Side-chain swaps in a minibinder for a Pontibacter response regulator

The target is a response regulator transcription factor from Pontibacter, or possibly one domain of it.

Target sequence: MTKVLLVDDFAVVREGLKRLLSGETGIEVVAETGVGGDVLRMVEKHKIDLIILDINLPGKSGVDVLQEVKKYFPKVVVLVLSMHADKNYAVRTLKLGASAYLRKDAAPEEILRAIRRVLAGGKYITPELAEFLADFLTEGDLREGKHNLLSNREFEVMRKLAAGLTLSHLAREMSISVSTATTYKNRIYRKMGFASSTDLIRYCLAHNLVD

Starting binder, the first reference: MSEEEFEKAKKRYKKLVKQLKKGGGVLSKKPMDILIELFFAIQEYMYEQEEKKKKKKKKKKGGNNR

Modelled complex:
């Protein structure tokens, strides 16, 4: 019996997913939350095998939840749902450890197919993302995916800065010094070619990197 | 990476993409992880080459203004 945790701040989404999964033998939704901060505790308490994670959580970022789950519970499979269709962001979440990245408006059949695939030990790539990866070498715009130059830590810092966190606040959240956070910020600006925080915010909004 | 390594990376990337398309968007975990890593590594090399071109143009402009 595969034990599922639903993480989404919209109750209607959670109810729809519960209804979808109720028809599936061998899969049971055993817990749900709208709060990212609860996830690690619930994974341990309920012995979760699969998380269906809304990457667009308010407060604690869904990306932060993903990274923490993979750090402390690496065997737990994470399937990401997102309101956004940025394919570079999708590939980044897969690099961070997600087993699938789907739009929230995906057909129920695609969601079930993805769940079965990731439980079998693979990663699920949507047809749209597969086409993007196939076309990358011939049609890719280097400026569209410039944030791919960032390390995982630099990427995390950029998203937190774009969300309005101060260096001291994001340093505390990431358990690093303010000096280290400043170093990450300087690397981001250099790698991305940002001249100001306005440039950073505009870039992140244009590429759907802020919730 | 070297230019030779880059050409090999592109060749391997294309092979994995061909397999991905044949499998209907499905690869086993290891090949999929390799594909994702190649995606980022190839982009990094291409950006580095673009930055080298910008530095050459800037250096020539500054050095040739006299």
């Amino acid at each position: 019996m595969t034990k599922v945790l639903l993480v989404d701040d919209f109750a209607v989404v959670r109810e729809g997913l519960k209804r979808l999964l109720s028809g599936e033998t061998g899969i049971e939704v055993v817990a749900e939350t709208g709060v990212g901060g609860d996830v690690l505790r619930m994974v341990e308490k309920h012995k979760i095998d699969l998380i269906i994670l809304d990457i667009n959580l308010p407060g604690k970022s869904g990306v932060d939840v993903l990274q923490e789950v993979k750090k402390y519970f690496p065997k737990v499979v994470v399937l990401v749902l997102s309101m956004h269709a940025d394919k570079n962001y999708a590939v980044r979440t897969l690099k961070l450890g997600a087993s699938a990245y789907l739009r929230k408006d995906a057909a129920p059949e695609e969601i079930l197919r993805a769940i079965r695939r990731v439980l079998a030990g693979g990663k699920y790539i949507t047809p749209e993302l597969a086409e993007f990866l196939a076309d990358f070498l011939t049609e890719g715009d280097l400026r569209e995916g410039k944030h791919n130059l960032l390390s995982n830590r630099e990427f995390e810092v950029m998203r937190k800065l774009a969300a309005g966190l101060t260096l001291s606040h994001l340093a505390r959240e990431m358990s690093i010094s303010v000096s280290t956070a400043t170093t990450y910020k300087n690397r981001i600006y250099r790698k991305m070619g940002f001249a100001s925080s306005t440039d950073l915010i505009r870039y992140c909004l244009a590429h759907n990197l802020v919730d | 990476m070297s230019e030779e390594e880059f050409e090999k990376a592109k060749k391997r990337y294309k092979k994995l993409v061909k397999q991905l398309k044949k499998g209907g968007g499905v690869l086993s975990k290891k090949p999929m992880d390799i594909l994702i890593e190649l995606f980022f590594a190839i982009q990094e090399y291409m950006y580095e080459q673009e930055e080298k071109k910008k530095k050459k143009k800037k250096k020539k402009k500054g050095g040739n203004n006299r």

All structures and effects of swaps described here are computed, not measured.

Problem: The binder's K10 (helix 1) rests on target L137. In helix 2, I42 touches target F136 and L137, and K54 lies near the like-charged target K146. Is the K10→R, I42→L, K54→L mutant a predicted improvement over the reference?

Solution: No, it is a step backward. R10 still reaches L137, but L42 loses F136 and L54 has no lasting contact. Poorer packing at 42 may contribute, though no swap is isolated.

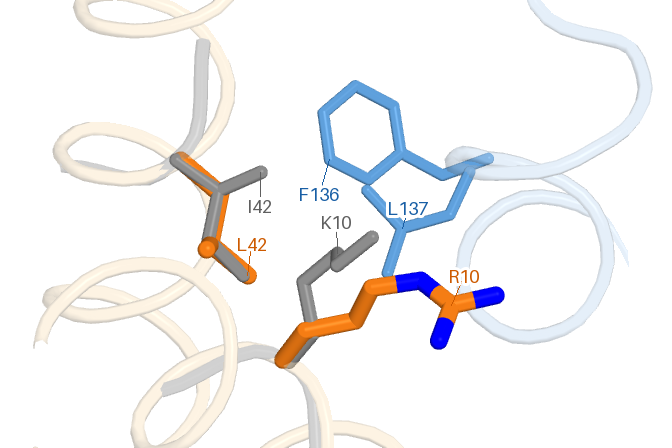
I42→L and K10→R beside target F136 and L137, with old side chains gray, new ones orange and target residues blue. Only one of the repeated predictions is pictured each time, with dashes for its possible hydrogen bonds; the discussion ignores those that don't recur across predictions.

Problem: Binder I36, in helix 2, sits against target V91, L94 and K95. Does I36→Q make the binder stick better in the model?

Solution: No, predicted binding is much worse, and the mutant cannot be reliably placed. A polar amide probably suits this largely hydrophobic patch poorly.

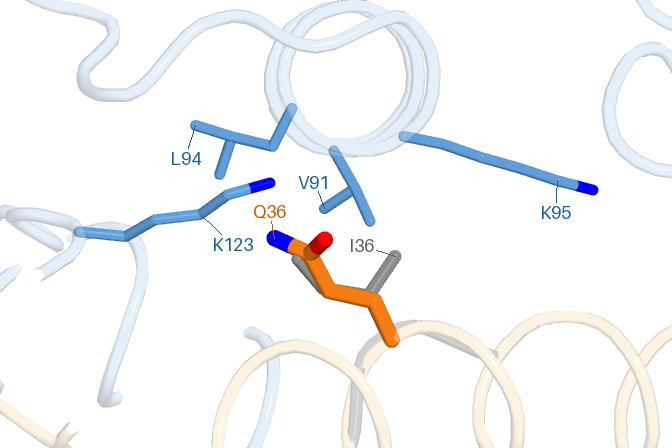
I36→Q, laid onto the reference pose, with target V91, L94, K95 and K123.

Problem: In binder helix 2, L35 grazes target L133, E44 leans on target L149, and E50 brushes target L142. Is the L35→H, E44→Q, E50→D mutant predicted to bind less or more avidly?

Solution: Far less avidly, with no dependable pose. These modest contacts do not explain so large a loss.

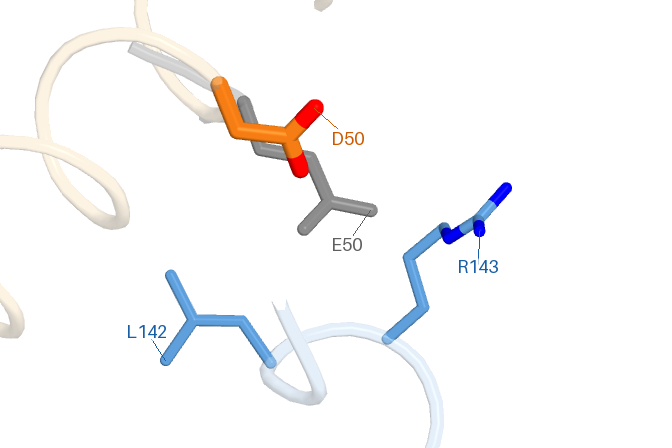
E50→D near target L142 and R143.

Problem: Binder K14 (helix 1) touches target L137, and E37 (helix 2) skims target K95. Binder Y47 lies against target L142, K146 and L149, hydrogen-bonding to the backbone of the first two. Do K14→R, E37→R and Y47→D weaken the predicted interaction?

Solution: Yes, they weaken it. The binder shifts pose: D47 forms a salt bridge with target K95, R14 only grazes target L137 and T138, and R37 finds no regular partner. The new ion pair may be a poor trade for the tyrosine's contacts.

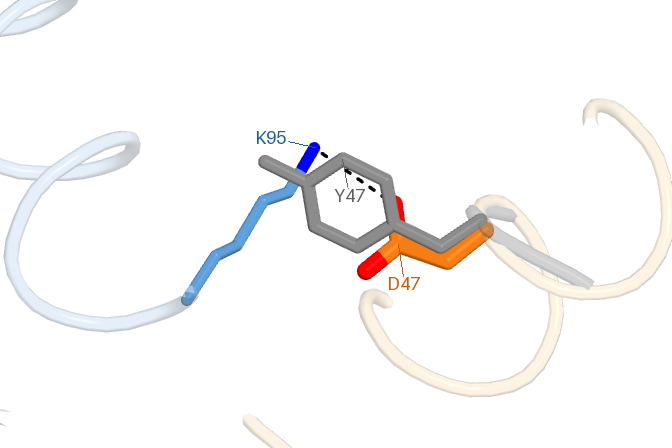
Y47→D with target K95, the old binder laid onto the new pose.

Problem: Binder G25, in the loop between the helices, just reaches target I125. Would you expect G25→Y to help engage the target?

Solution: Yes, it should help. Y25 settles against target A130, and binder Q43 gains a hydrogen bond to target N88. The ring probably covers surface that glycine leaves bare. This mutant becomes the reference.

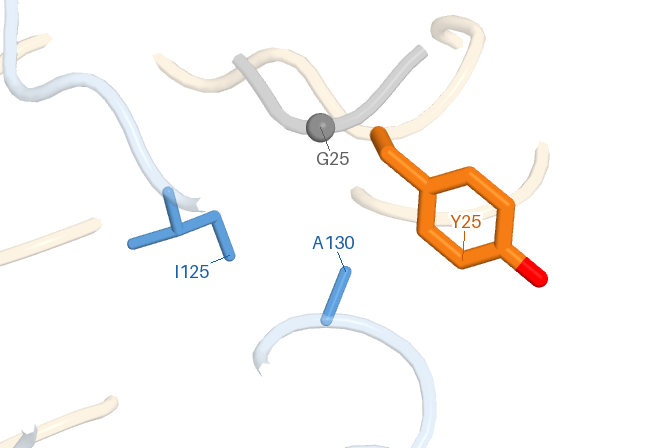
G25→Y beside target I125 and A130.

Problem: Binder loop residue V26 touches target R117. In helix 2, Q43 hydrogen-bonds to target N88 and N148 and rests on target F136, while N64 has no stable contact. Is the V26→Y, Q43→F, N64→K mutant a predicted improvement?

Solution: No, it is about on par, and the reference stays. In a changed pose, Y26 meets target R113 and P127 and hydrogen-bonds to target Y124. F43 lies on target V91 and K95, and K64 remains free. Gains and losses may cancel.

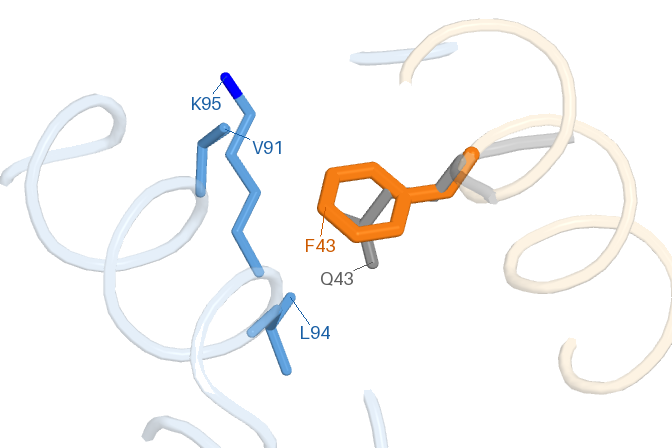
Q43→F with target V91, L94 and K95, the old binder laid onto the new pose.

Problem: In binder helix 1, K10 touches target L137 and L20 touches target A130. In helix 2, M32 lies on target K123 and I125. Do K10→E, L20→F and M32→A make the binder stick better in the model?

Solution: No, predicted binding is much worse. E10 keeps L137, F20 adds I125, and binder I36 now reaches K123, but A32 loses I125. Shortening residue 32 may leave a gap, although the other swaps could share the blame.

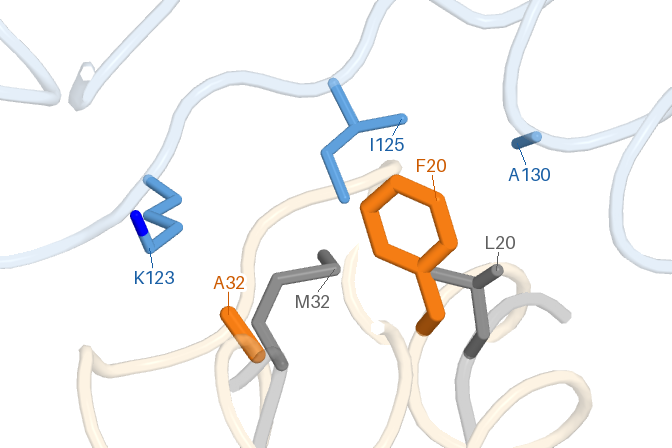
L20→F and M32→A with target K123, I125 and A130.

Problem: Binder Q43 still bonds to target N88 and N148 and touches target F136. With Q43→F alone, is the mutant predicted to bind less or more avidly?

Solution: Far less avidly. The pose changes, putting F43 on target L94 and K95. Phenylalanine cannot make glutamine's hydrogen bonds, which may hold this reference in position. The earlier companion swaps, perhaps V26→Y, apparently offset the cost.

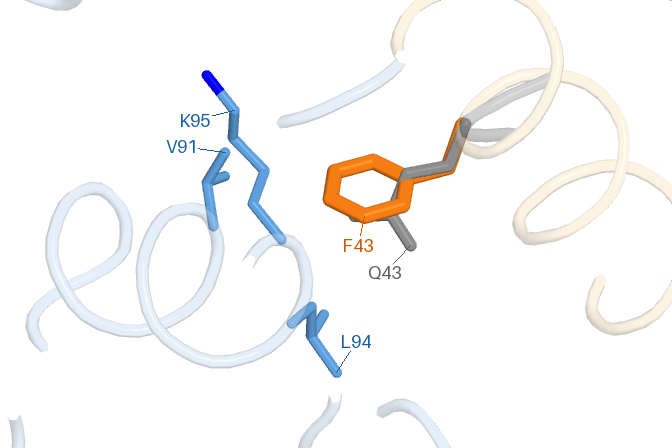
Q43→F with target V91, L94 and K95, the old binder laid onto the new pose.

Problem: In binder helix 2, K29 brushes target G121 and K123, I42 rests on target F136 and L137, and N64 has no steady partner. Do K29→E, I42→A and N64→K weaken the predicted interaction?

Solution: Yes, greatly, and no convincing pose emerges. Alanine is probably too short to cover F136 and L137, echoing the contact lost with L42, but neither mutant tests that position alone.

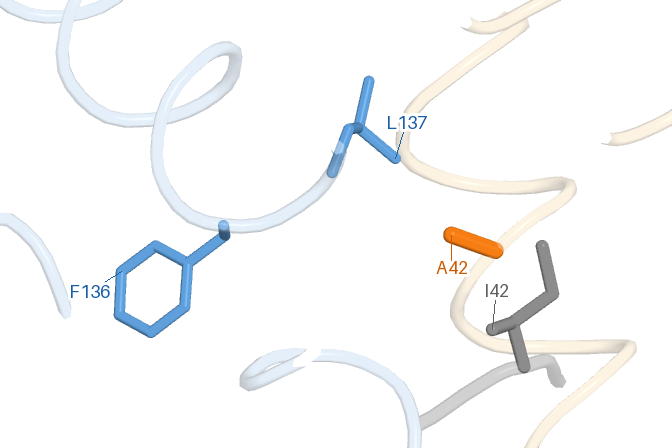
I42→A beside target F136 and L137.

Problem: Binder F39, in helix 2, nestles among target V91, F132, L133 and F136. Would you expect F39→I to help engagement?

Solution: No, it should hinder it severely, and the binder's placement becomes uncertain. Isoleucine is hydrophobic too, but probably lacks the reach and flat face that this partly aromatic site favors.

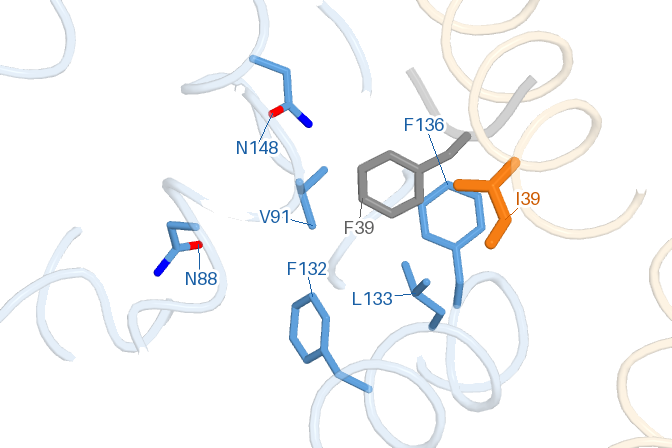
F39→I among target N88, V91, F132, L133, F136 and N148.

Problem: Binder Y13, in helix 1, hydrogen-bonds to the backbone of target L133 and touches target F136 and L137. Is the Y13→W mutant a predicted improvement?

Solution: No, it is a step backward. W13 lies against all these residues but makes no backbone bond, and binder Q43 loses its bond to target N88. Extra bulk seemingly cannot replace a well-placed hydroxyl.

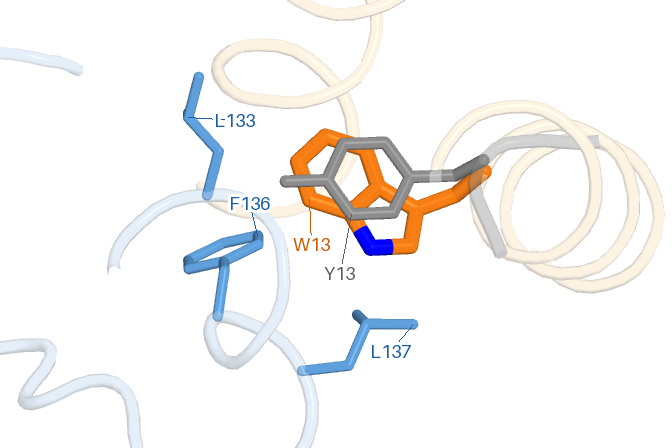
Y13→W with target L133, F136 and L137.

Problem: Binder Y13 has those same contacts, K29 skims target G121 and K123, and L35 grazes target L133. Do Y13→F, K29→E and L35→V make the binder stick better in the model?

Solution: No, predicted binding is much worse, with no trustworthy pose. Losing the hydroxyl again is a plausible cause. However, K29→E and a swap at 35 each appeared in another poor mutant, so the cause stays open.

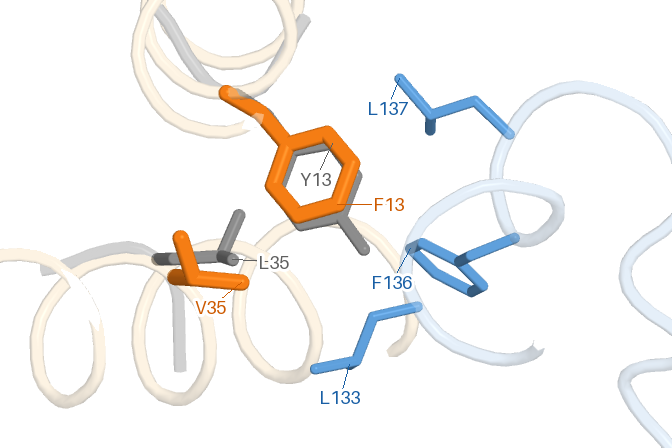
Y13→F and L35→V, laid onto the reference pose, with target L133, F136 and L137.

Problem: Binder K21 (helix 1) brushes target A134, M32 lies on target K123 and I125, and F39 sits among target V91, F132, L133 and F136. Is the K21→S, M32→R, F39→Y mutant predicted to bind less or more avidly?

Solution: More avidly, and it becomes the reference. Y39 keeps the ring's contacts and hydrogen-bonds to target N88. R32 keeps methionine's contacts and bonds to the backbone of target A98, despite the like charge of K123. S21 has no lasting contact. Binder Y25 gains target Y124 and P127 and a backbone-to-backbone bond with I125. Meanwhile, binder D33 loses its salt bridge to K123, and binder F40 and Q43 let go of target N148. Adding hydrogen bonds while preserving packing may explain the gain, but no single swap can take the credit.

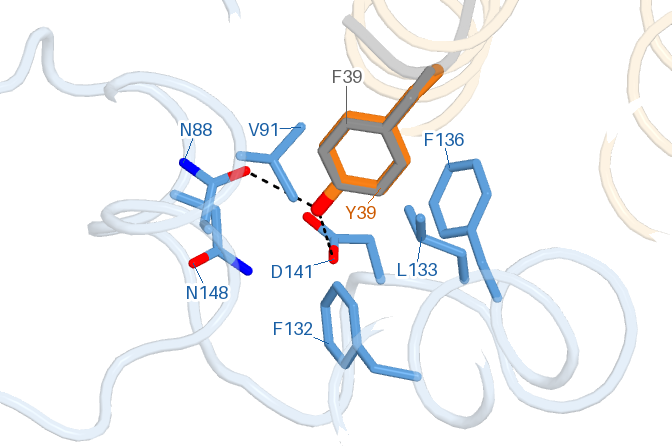
F39→Y among target N88, V91, F132, L133, F136, D141 and N148.

Problem: Binder Q43 now hydrogen-bonds to target N88 and touches target F136. Does Q43→F weaken the predicted interaction in this reference?

Solution: No, the interaction tightens, and the swap is kept. F43 fits against target F136, L142, G145, K146, N148 and L149. Binder Y39 gains a hydrogen bond to N148, binder F40 regains contact with it, and binder E44 touches L149. Y39 has probably taken over glutamine's polar role, letting a ring sit here without the pose change seen when residue 39 was phenylalanine.

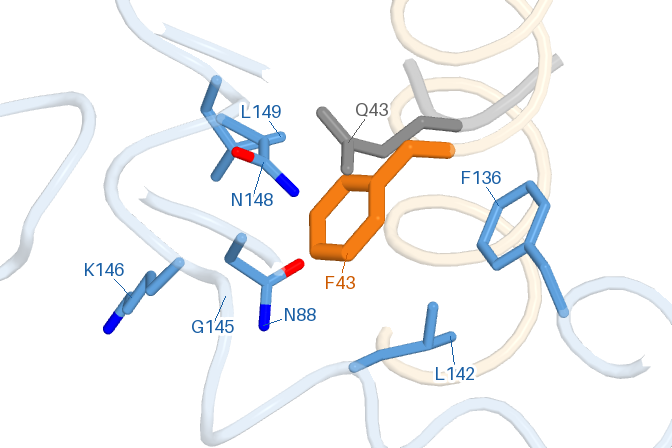
Q43→F with target N88, F136, L142, G145, K146, N148 and L149.

Problem: Binder F40, in helix 2, spreads over target V91, R92, K95 and N148. Would you expect F40→I to help engagement?

Solution: No, it should hinder it badly, and no reliable pose is found. The shorter, branched side chain probably cannot span V91 and the long arginine and lysine side chains as a ring does.

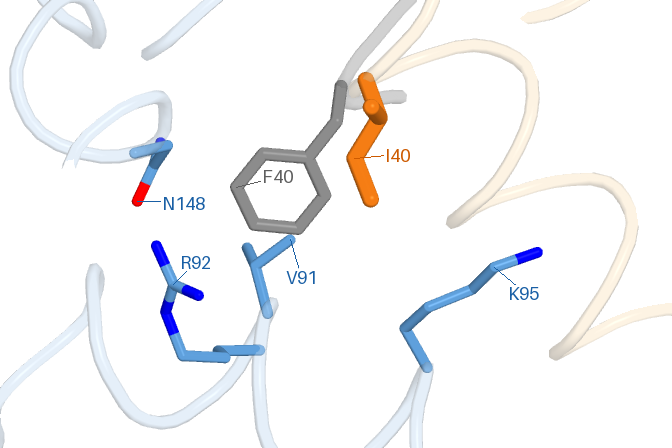
F40→I with target V91, R92, K95 and N148.

The best design carries K21→S, G25→Y, M32→R, F39→Y and Q43→F. It has a confidently modelled interface and is predicted to bind far better than the start.

Final binder: MSEEEFEKAKKRYKKLVKQLSKGGYVLSKKPRDILIELYFAIFEYMYEQEEKKKKKKKKKKGGNNR

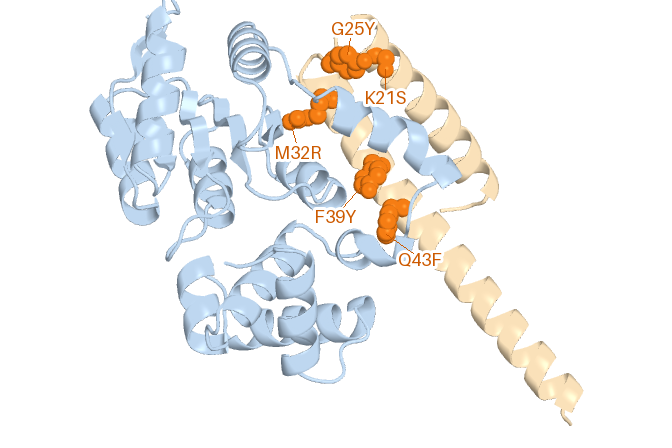
The final complex, with the target pale blue, the binder pale orange and the side chains that differ from the start as orange spheres.

The predictions favor a hydrophobic face on binder helix 2: isoleucine at 36 against target V91 and L94, and aromatic rings at 39 and 40. Tyrosine at 39 also bonds to target N88 and N148. Phenylalanine at 43 is favored only in the design that already has S21, R32 and Y39; before that, glutamine fares better in the single-swap comparison. Elsewhere on the binder, the predictions favor tyrosine at 13 for the backbone of target L133, and tyrosine at 25 over target Y124, P127 and A130. Combined swaps give weaker support for a long side chain at 32, isoleucine at 42 and tyrosine at 47. The models argue against a polar amide at 36, isoleucine in place of the rings at 39 or 40, and giving up the hydroxyl at 13.